Student: The target is the type IV secretion system putative lipoprotein virB7, from Ignatzschineriaceae.

Target sequence: MKKVLFTLLSVAVLAACASKGSPMSQLDTKIPTVQELQHHQYELVSVNGKPFEAEKGSGKPTIAFGQDMFISGQMCNRYSGKVDLTERGMLRAKAGIAMTRMLCTDPVLNSLDADISELLGNGAEVEISNNGQYLRLTNPSTVLEFKLADKM

Starting binder: SEEEEELEEFEKFIYDFVVDVYKEYNNKAPSIDLRVIFGGKTYDLEFKPVNKYYDFEFKLVSKREV

In silico complex, binder last:
Amino acid sequence: MKKVLFTLLSVAVLAACASKGSPMSQLDTKIPTVQELQHHQYELVSVNGKPFEAEKGSGKPTIAFGQDMFISGQMCNRYSGKVDLTERGMLRAKAGIAMTRMLCTDPVLNSLDADISELLGNGAEVEISNNGQYLRLTNPSTVLEFKLADKM
Amino acid sequence: SEEEEELEEFEKFIYDFVVDVYKEYNNKAPSIDLRVIFGGKTYDLEFKPVNKYYDFEFKLVSKREV
């Protein structure tokens, strides 16, 4: 009885913690169209279900979709590539990705450089919330969630 | 050929990216170091400015399978 109770509590707490740090977990989502993504900028707010906050005064990790589905952004380093979006919601670099290789002393941002390179290089599932405010990129090892942050 | 066009488009993309990053560094960086993932491989490249007209000499530093 004590083991079962602790196990259930641990599972519930783990699932709740993952869900709380994932703003899209309680929202309806859809596969975006190119038109829904283009000319929008998103700032990172969650990594693998945990809230992400950039250090004060530093640049926030971002992804932006430009003309012809050129993406650009940064984690620690600046990155860019031209991506394709399939009807089944896979986002992948069409030809390749370029990223700067500046020294990165923040281990979280350094890990995010690798994560975004893998997501875009190998392919990621992409979803947006129905209200258009959140974007999620997913592969087997990584879930990144971003909040819409367009400028006027 | 389709492969030649894809490579030319990607080379232009890399040049434009290097120029944009160099401009963000106020045209003063001694080099622009890149990691490029293309064709299932990772290339580490180094671009050094050679004049004020955005010409760069580049060097392949390493090449790896992804």
């Amino acid at each position: 009885m004590k083991k079962v109770l602790f196990t259930l509590l641990s599972v519930a707490v783990l699932a709740a913690c993952a869900s709380k740090g994932s703003p899209m977990s309680q929202l309806d989502t859809k596969i975006p169209t190119v038109q829904e993504l283009q000319h929008h900028q998103y700032e990172l707010v969650s990594v693998n279900g945990k809230p992400f906050e950039a250090e004060k005064g530093s640049g926030k990790p971002t992804i932006a979709f430009g003309q012809d589905m050129f993406i650009s952004g940064q984690m620690c380093n600046r990155y860019s590539g031209k991506v394709d979006l399939t009807e089944r919601g896979m986002l992948r670099a069409k030809a390749g990705i370029a990223m700067t290789r500046m020294l990165c002393t923040d281990p979280v941002l350094n890990s995010l450089d690798a994560d975004i390179s893998e997501l875009l290089g190998n392919g990621a599932e992409v979803e947006i919330s129905n209200n258009g405010q959140y974007l999620r990129l997913t592969n087997p090892s990584t879930v990144l969630e971003f909040k819409l942050a367009d400028k006027m | 050929s389709e492969e030649e066009e894809e490579l030319e488009e990607f080379e232009k993309f890399i040049y434009d990216f290097v120029v944009d990053v160099y401009k963000e560094y106020n045209n003063k960086a001694p080099s622009i170091d890149l990691r490029v993932i293309f064709g299932g491989k990772t290339y580490d490249l180094e671009f050094k400015p050679v004049n004020k007209y955005y010409d760069f000499e580049f060097k392949l530093v390493s090449k790896r399978e992804v």

Tutor: Every structure and outcome here is predicted by a model, and none is measured.

Student: What do the binder substitutions Phe17→Leu, Arg35→Tyr and Ile37→Tyr do?

Tutor: The variant is far inferior to the start by the score. Phe17, on the binder's helix, lies across target Arg78, Tyr79, Ser80, Ala98, Met99 and Thr100, whereas the smaller leucine reaches only Ser80 and Gly81. The pose shifts, and the backbone hydrogen bonds of binder strand positions 35 and 37 slip from target Met99 and Ile97 to Ile97 and Ala95.

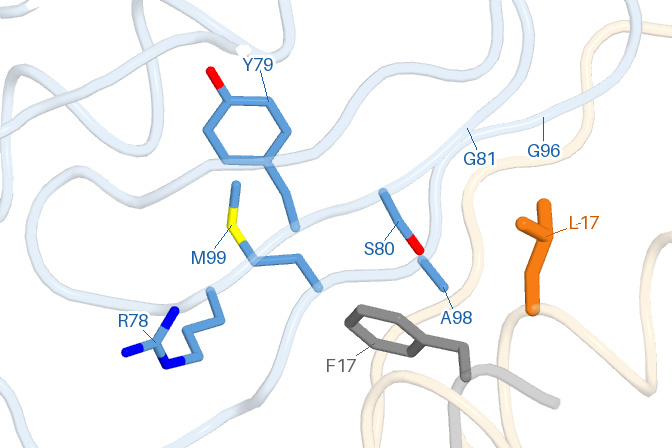
Phe17→Leu, with the old side chain gray, the new one orange and target residues, including Arg78, Ser80 and Ala98, blue. In every panel, a dashed line is a polar contact in that particular model; the text follows the consensus of the predictions, so the two can differ.

Student: What about Glu24→Ala with Asp33→Ala?

Tutor: They are expected to hurt. Ala33 keeps its backbone hydrogen bond and packing with target Arg101, but Ala24 cannot form the helix's salt bridge to target Arg78. That lost charge pair is a plausible cause.

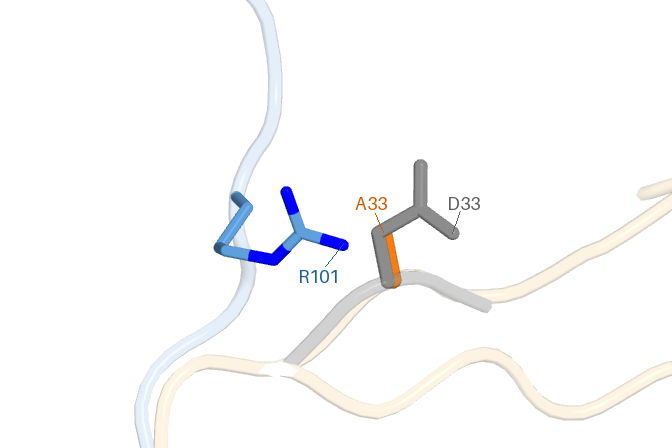
Asp33→Ala beside target Arg101.

Student: And Phe17→Val with Asp44→Tyr?

Tutor: By the score, this is far inferior, with no reliable placement on the target. Valine is probably too short to cover the ring's patch, while tyrosine removes an acid from the binder's second strand, beside target Arg101.

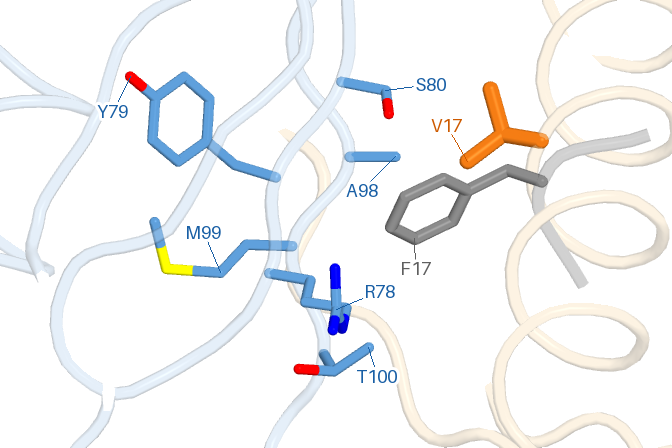
Phe17→Val with target Arg78, Ser80, Ala98 and Thr100.

Student: Suppose we take Phe17→Tyr and Leu34→Asn?

Tutor: Expect them to hurt badly. The model cannot settle on a pose. Tyrosine adds a hydroxyl to a closely packed ring, and asparagine makes polar a side chain that rested on target Thr100. Either could be costly.

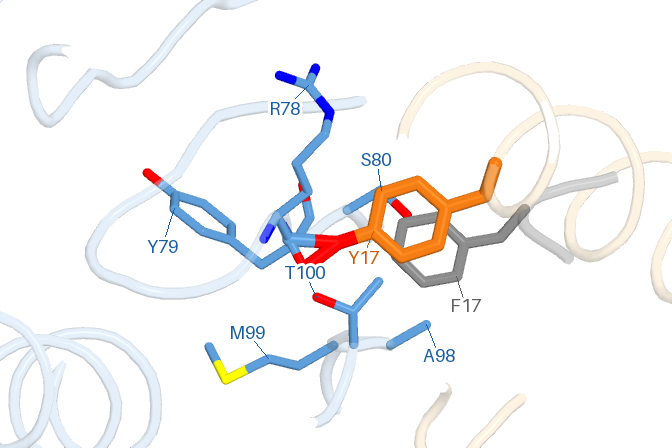
Phe17→Tyr with target Arg78, Tyr79 and Thr100.

Student: How do Tyr25→Arg, Ile37→Leu and Tyr53→Asn fare?

Tutor: This variant is superior by the score and becomes the current lead, carrying all three forward. Leu37 retains the backbone bond to target Ile97, position 25 goes from grazing target Met102 to grazing Thr100, and loop position 53 has no lasting contact either way. These contacts don't explain the gain.

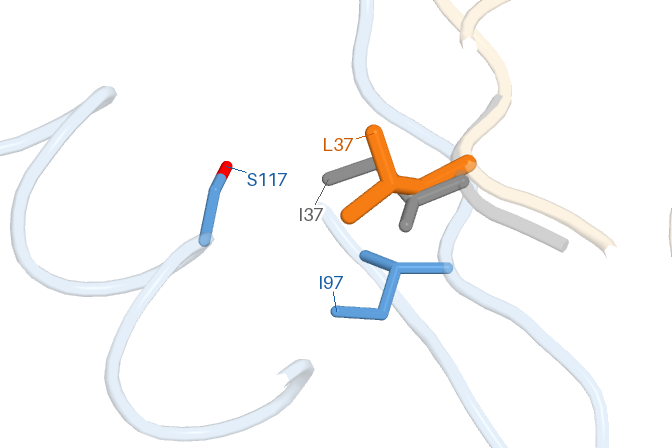
Ile37→Leu near target Ile97 and Ser117.

Student: What comes of Glu9→Lys with Leu34→Lys?

Tutor: They are expected to hurt greatly, and the docking becomes uncertain. Glu9 has no stable target contact in the current lead, but Leu34 packs against target Thr100 and hydrogen-bonds to Arg101. A positive charge may suit that spot poorly.

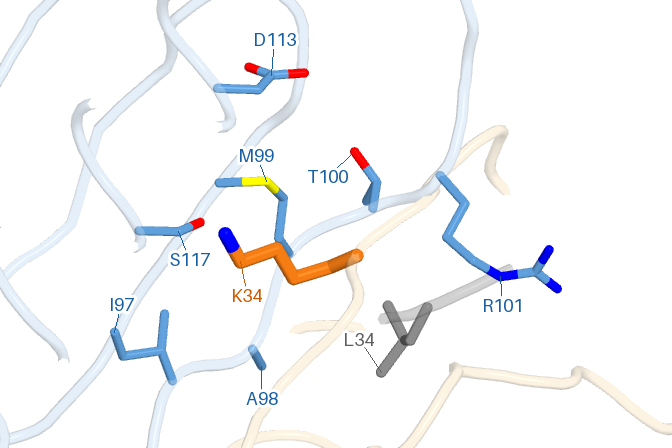
Leu34→Lys, laid onto the earlier pose, near target Thr100 and Arg101.

Student: And Phe17→Tyr, Arg35→Met and Leu37→Tyr?

Tutor: Far inferior by the score, with no dependable pose. The variant alters the helix's broadest contact and both residues that pair with the backbone of target Met99 and Ile97, so the blame can't be assigned.

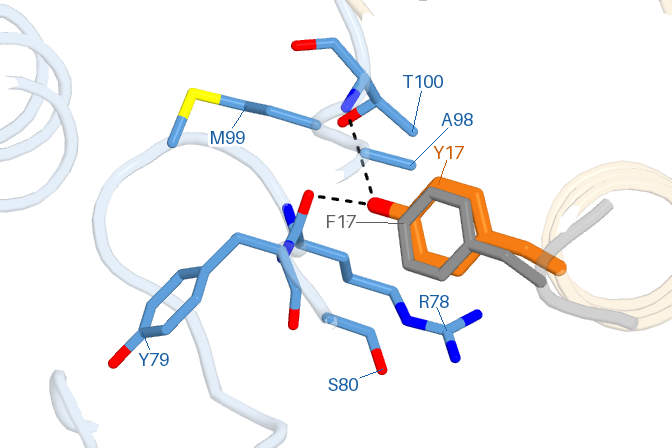
Phe17→Tyr against target Ser80, Ala98 and Met99.

Student: What happens with Glu6→Tyr, Arg35→Lys and Leu45→Glu?

Tutor: A large drop by the score makes this inferior, and its placement is unresolved. In the current lead, Glu6 touches target Ala95, Arg35 lies against target Arg101, and Leu45 has a backbone-mediated bond to that arginine. Lysine preserves charge but not shape, and glutamate may destabilize the binder's sheet.

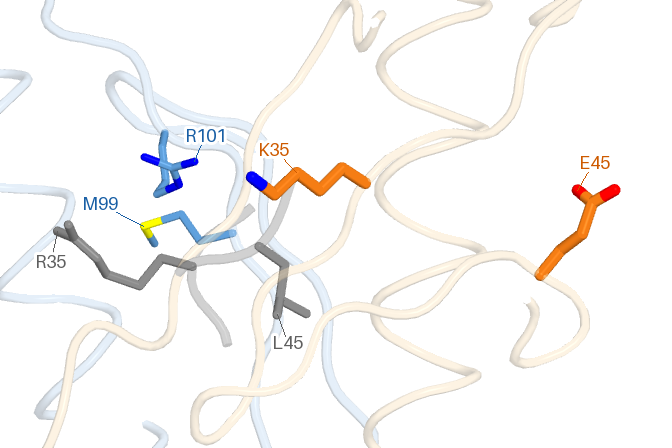
Arg35→Lys and Leu45→Glu, laid onto the earlier pose, near target Met99 and Arg101.

Student: How about Leu34→Asn with Leu45→Tyr?

Tutor: The pair is expected to hurt severely, leaving no credible pose. Both leucines bond to target Arg101. Although such backbone bonds need no particular side chain, polar or bulkier replacements could disturb the packing that positions them.

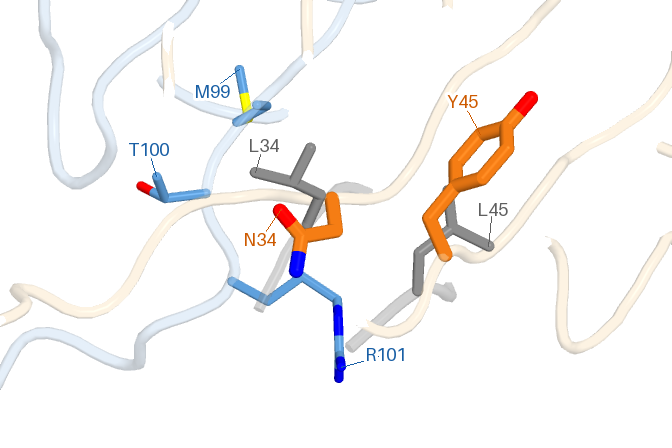
Leu34→Asn and Leu45→Tyr, laid onto the earlier pose, near target Thr100 and Arg101.

Student: And Phe17→Leu with Phe38→Tyr?

Tutor: This is much inferior by the score. Tyr38 still meets target Ala95, but Leu17 keeps only target Ala98 and Met99 from the ring's footprint. Binder Phe13 loses target Ser80 and Ala98, and binder Arg35 sits near the like-charged target Arg101. The smaller side chain probably seats the helix less well.

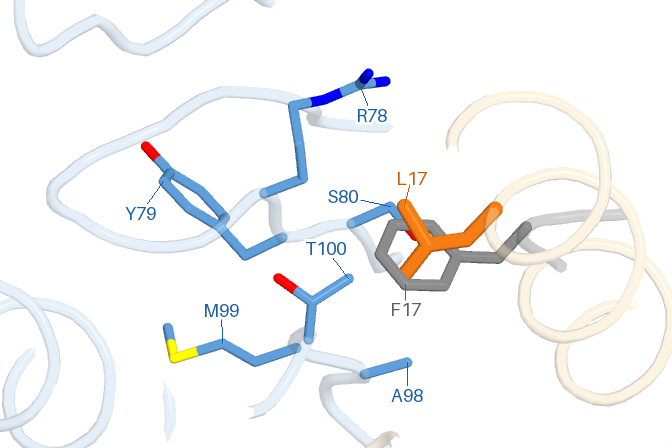
Phe17→Leu with target Arg78, Ala98 and Met99.

Student: What do Glu24→Asp and Val61→Trp give?

Tutor: A variant that is inferior by the score. Asp24 keeps the salt bridge to target Arg78, and binder Asp20 adds another, so charge pairing there isn't sufficient. On the third strand, Trp61 gives up valine's faint contact with target Arg101, and binder Leu45 loses its bond to that residue, which may matter more.

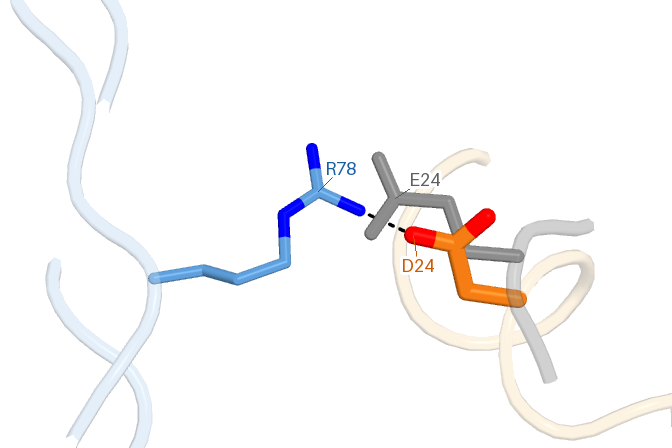
Glu24→Asp beside target Arg78.

Student: What of Phe17→Leu, Glu24→Pro and Arg25→Asn?

Tutor: Together they are expected to hurt a great deal, and no trustworthy pose emerges. Besides the loss of the ring, proline removes the salt bridge to target Arg78 and tends to break helices. Arg25 only brushed target Thr100.

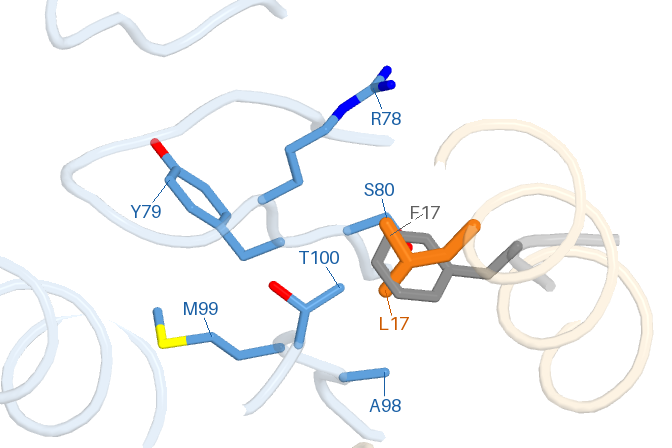
Phe17→Leu near target Tyr79, Ser80 and Thr100.

Student: And Phe17→Ile with Glu24→His?

Tutor: By the score, they are far inferior. Ile17 contacts target Phe70, Ser80, Gly81 and Ala98, while binder Phe13 loses Phe70 and Ser80, suggesting that the helix has slid. His24 touches target Arg78 without a salt bridge.

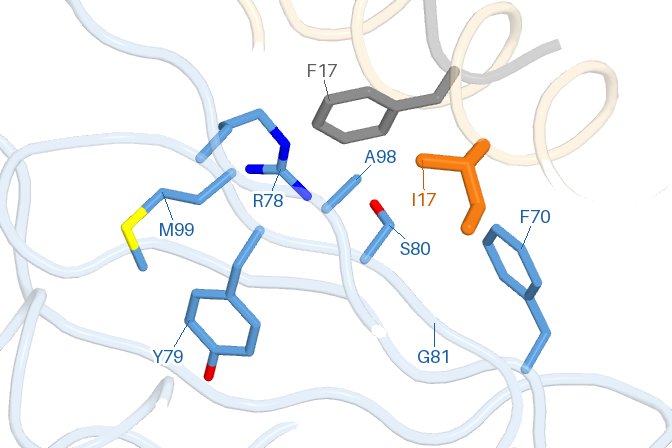
Phe17→Ile with target Phe70, Ser80, Gly81 and Ala98.

Student: How does Ile14→Val with Leu34→Ile turn out?

Tutor: It is expected to help, and both enter the current lead. Val14 loses a marginal contact with target Ala98, as binder Val36 loses its packing there. Ile34 keeps the bond to target Arg101 but leaves Thr100. Lost contacts don't account for a gain, though β-branched isoleucine generally suits a strand.

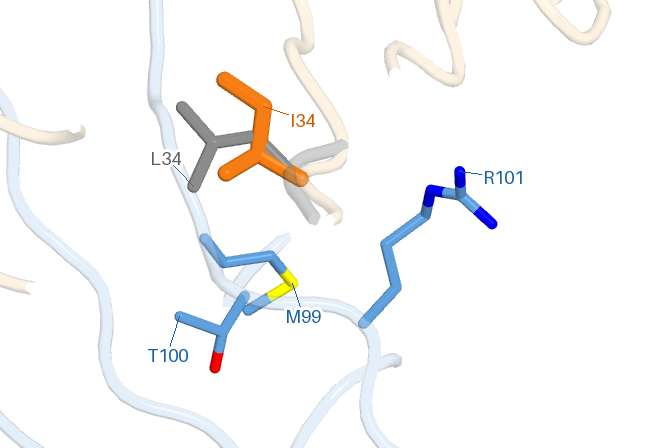
Leu34→Ile near target Met99, Thr100 and Arg101.

Student: And Glu11→Met with Phe47→Tyr?

Tutor: The result is superior by the score, so the current lead takes both. Neither position, in the helix or the second strand, holds a steady target contact before or after. Yet binder Phe10 and Leu37 now pack against target Ile97, and Ile34 against Thr100, suggesting an indirect effect on fit.

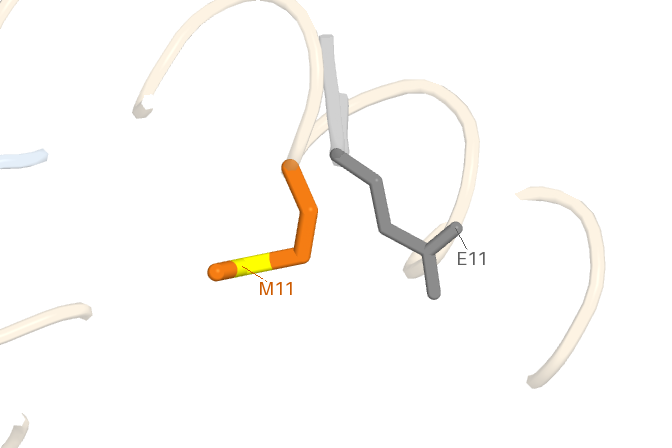
Glu11→Met, with no target residue close enough to draw.

Student: What about Arg25→Tyr with Ile34→Leu?

Tutor: Restoring these starting residues is expected to hurt. Leu34 makes the same contacts as isoleucine, and Tyr25 skims only target Met102, where arginine also skimmed Thr100. Binder Val36 regains target Ala98, but binder Asp33 loses a salt bridge to target Arg101, possibly the greater cost.

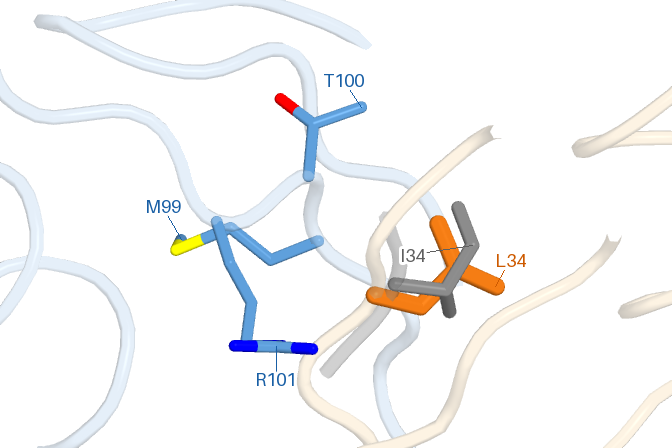
Ile34→Leu near target Met99, Thr100 and Arg101.

Student: Which design is best overall?

Tutor: The one carrying Glu11→Met, Ile14→Val, Tyr25→Arg, Leu34→Ile, Ile37→Leu, Phe47→Tyr and Tyr53→Asn. It is far superior to the start by the score, with a confidently predicted interface.

Final binder: SEEEEELEEFMKFVYDFVVDVYKERNNKAPSIDIRVLFGGKTYDLEYKPVNKNYDFEFKLVSKREV

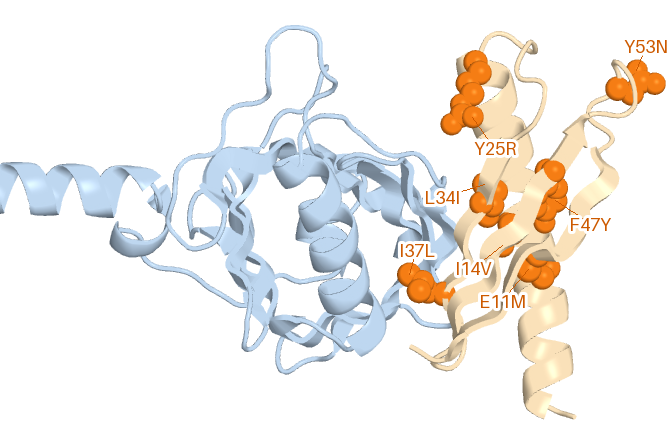
The final complex, with the target pale blue, the binder pale orange and side chains that differ from the start as orange spheres.

Student: So what does this target want from a binder?

Tutor: The predictions favor a helix bearing aromatic rings: Phe10 on target Ala95 to Ile97, Phe13 on target Phe70, Ser80 and Gly81, and Phe17 spanning target Arg78 to Ser80 and Ala98 to Thr100. Alongside, a binder strand pairs through positions 33, 35 and 37 with the backbone of target Arg101, Met99 and Ile97. Hydrophobic Ile34 and Leu37 are favored there, as are acids facing the target's arginines, Glu24 at Arg78 and Asp33 at Arg101.

The predictions argue against replacing Phe17, even with tyrosine, putting polar or charged residues at 34, or altering Glu24, Arg35 or Leu45. No substitution appears alone, so each preference is an inference from combinations.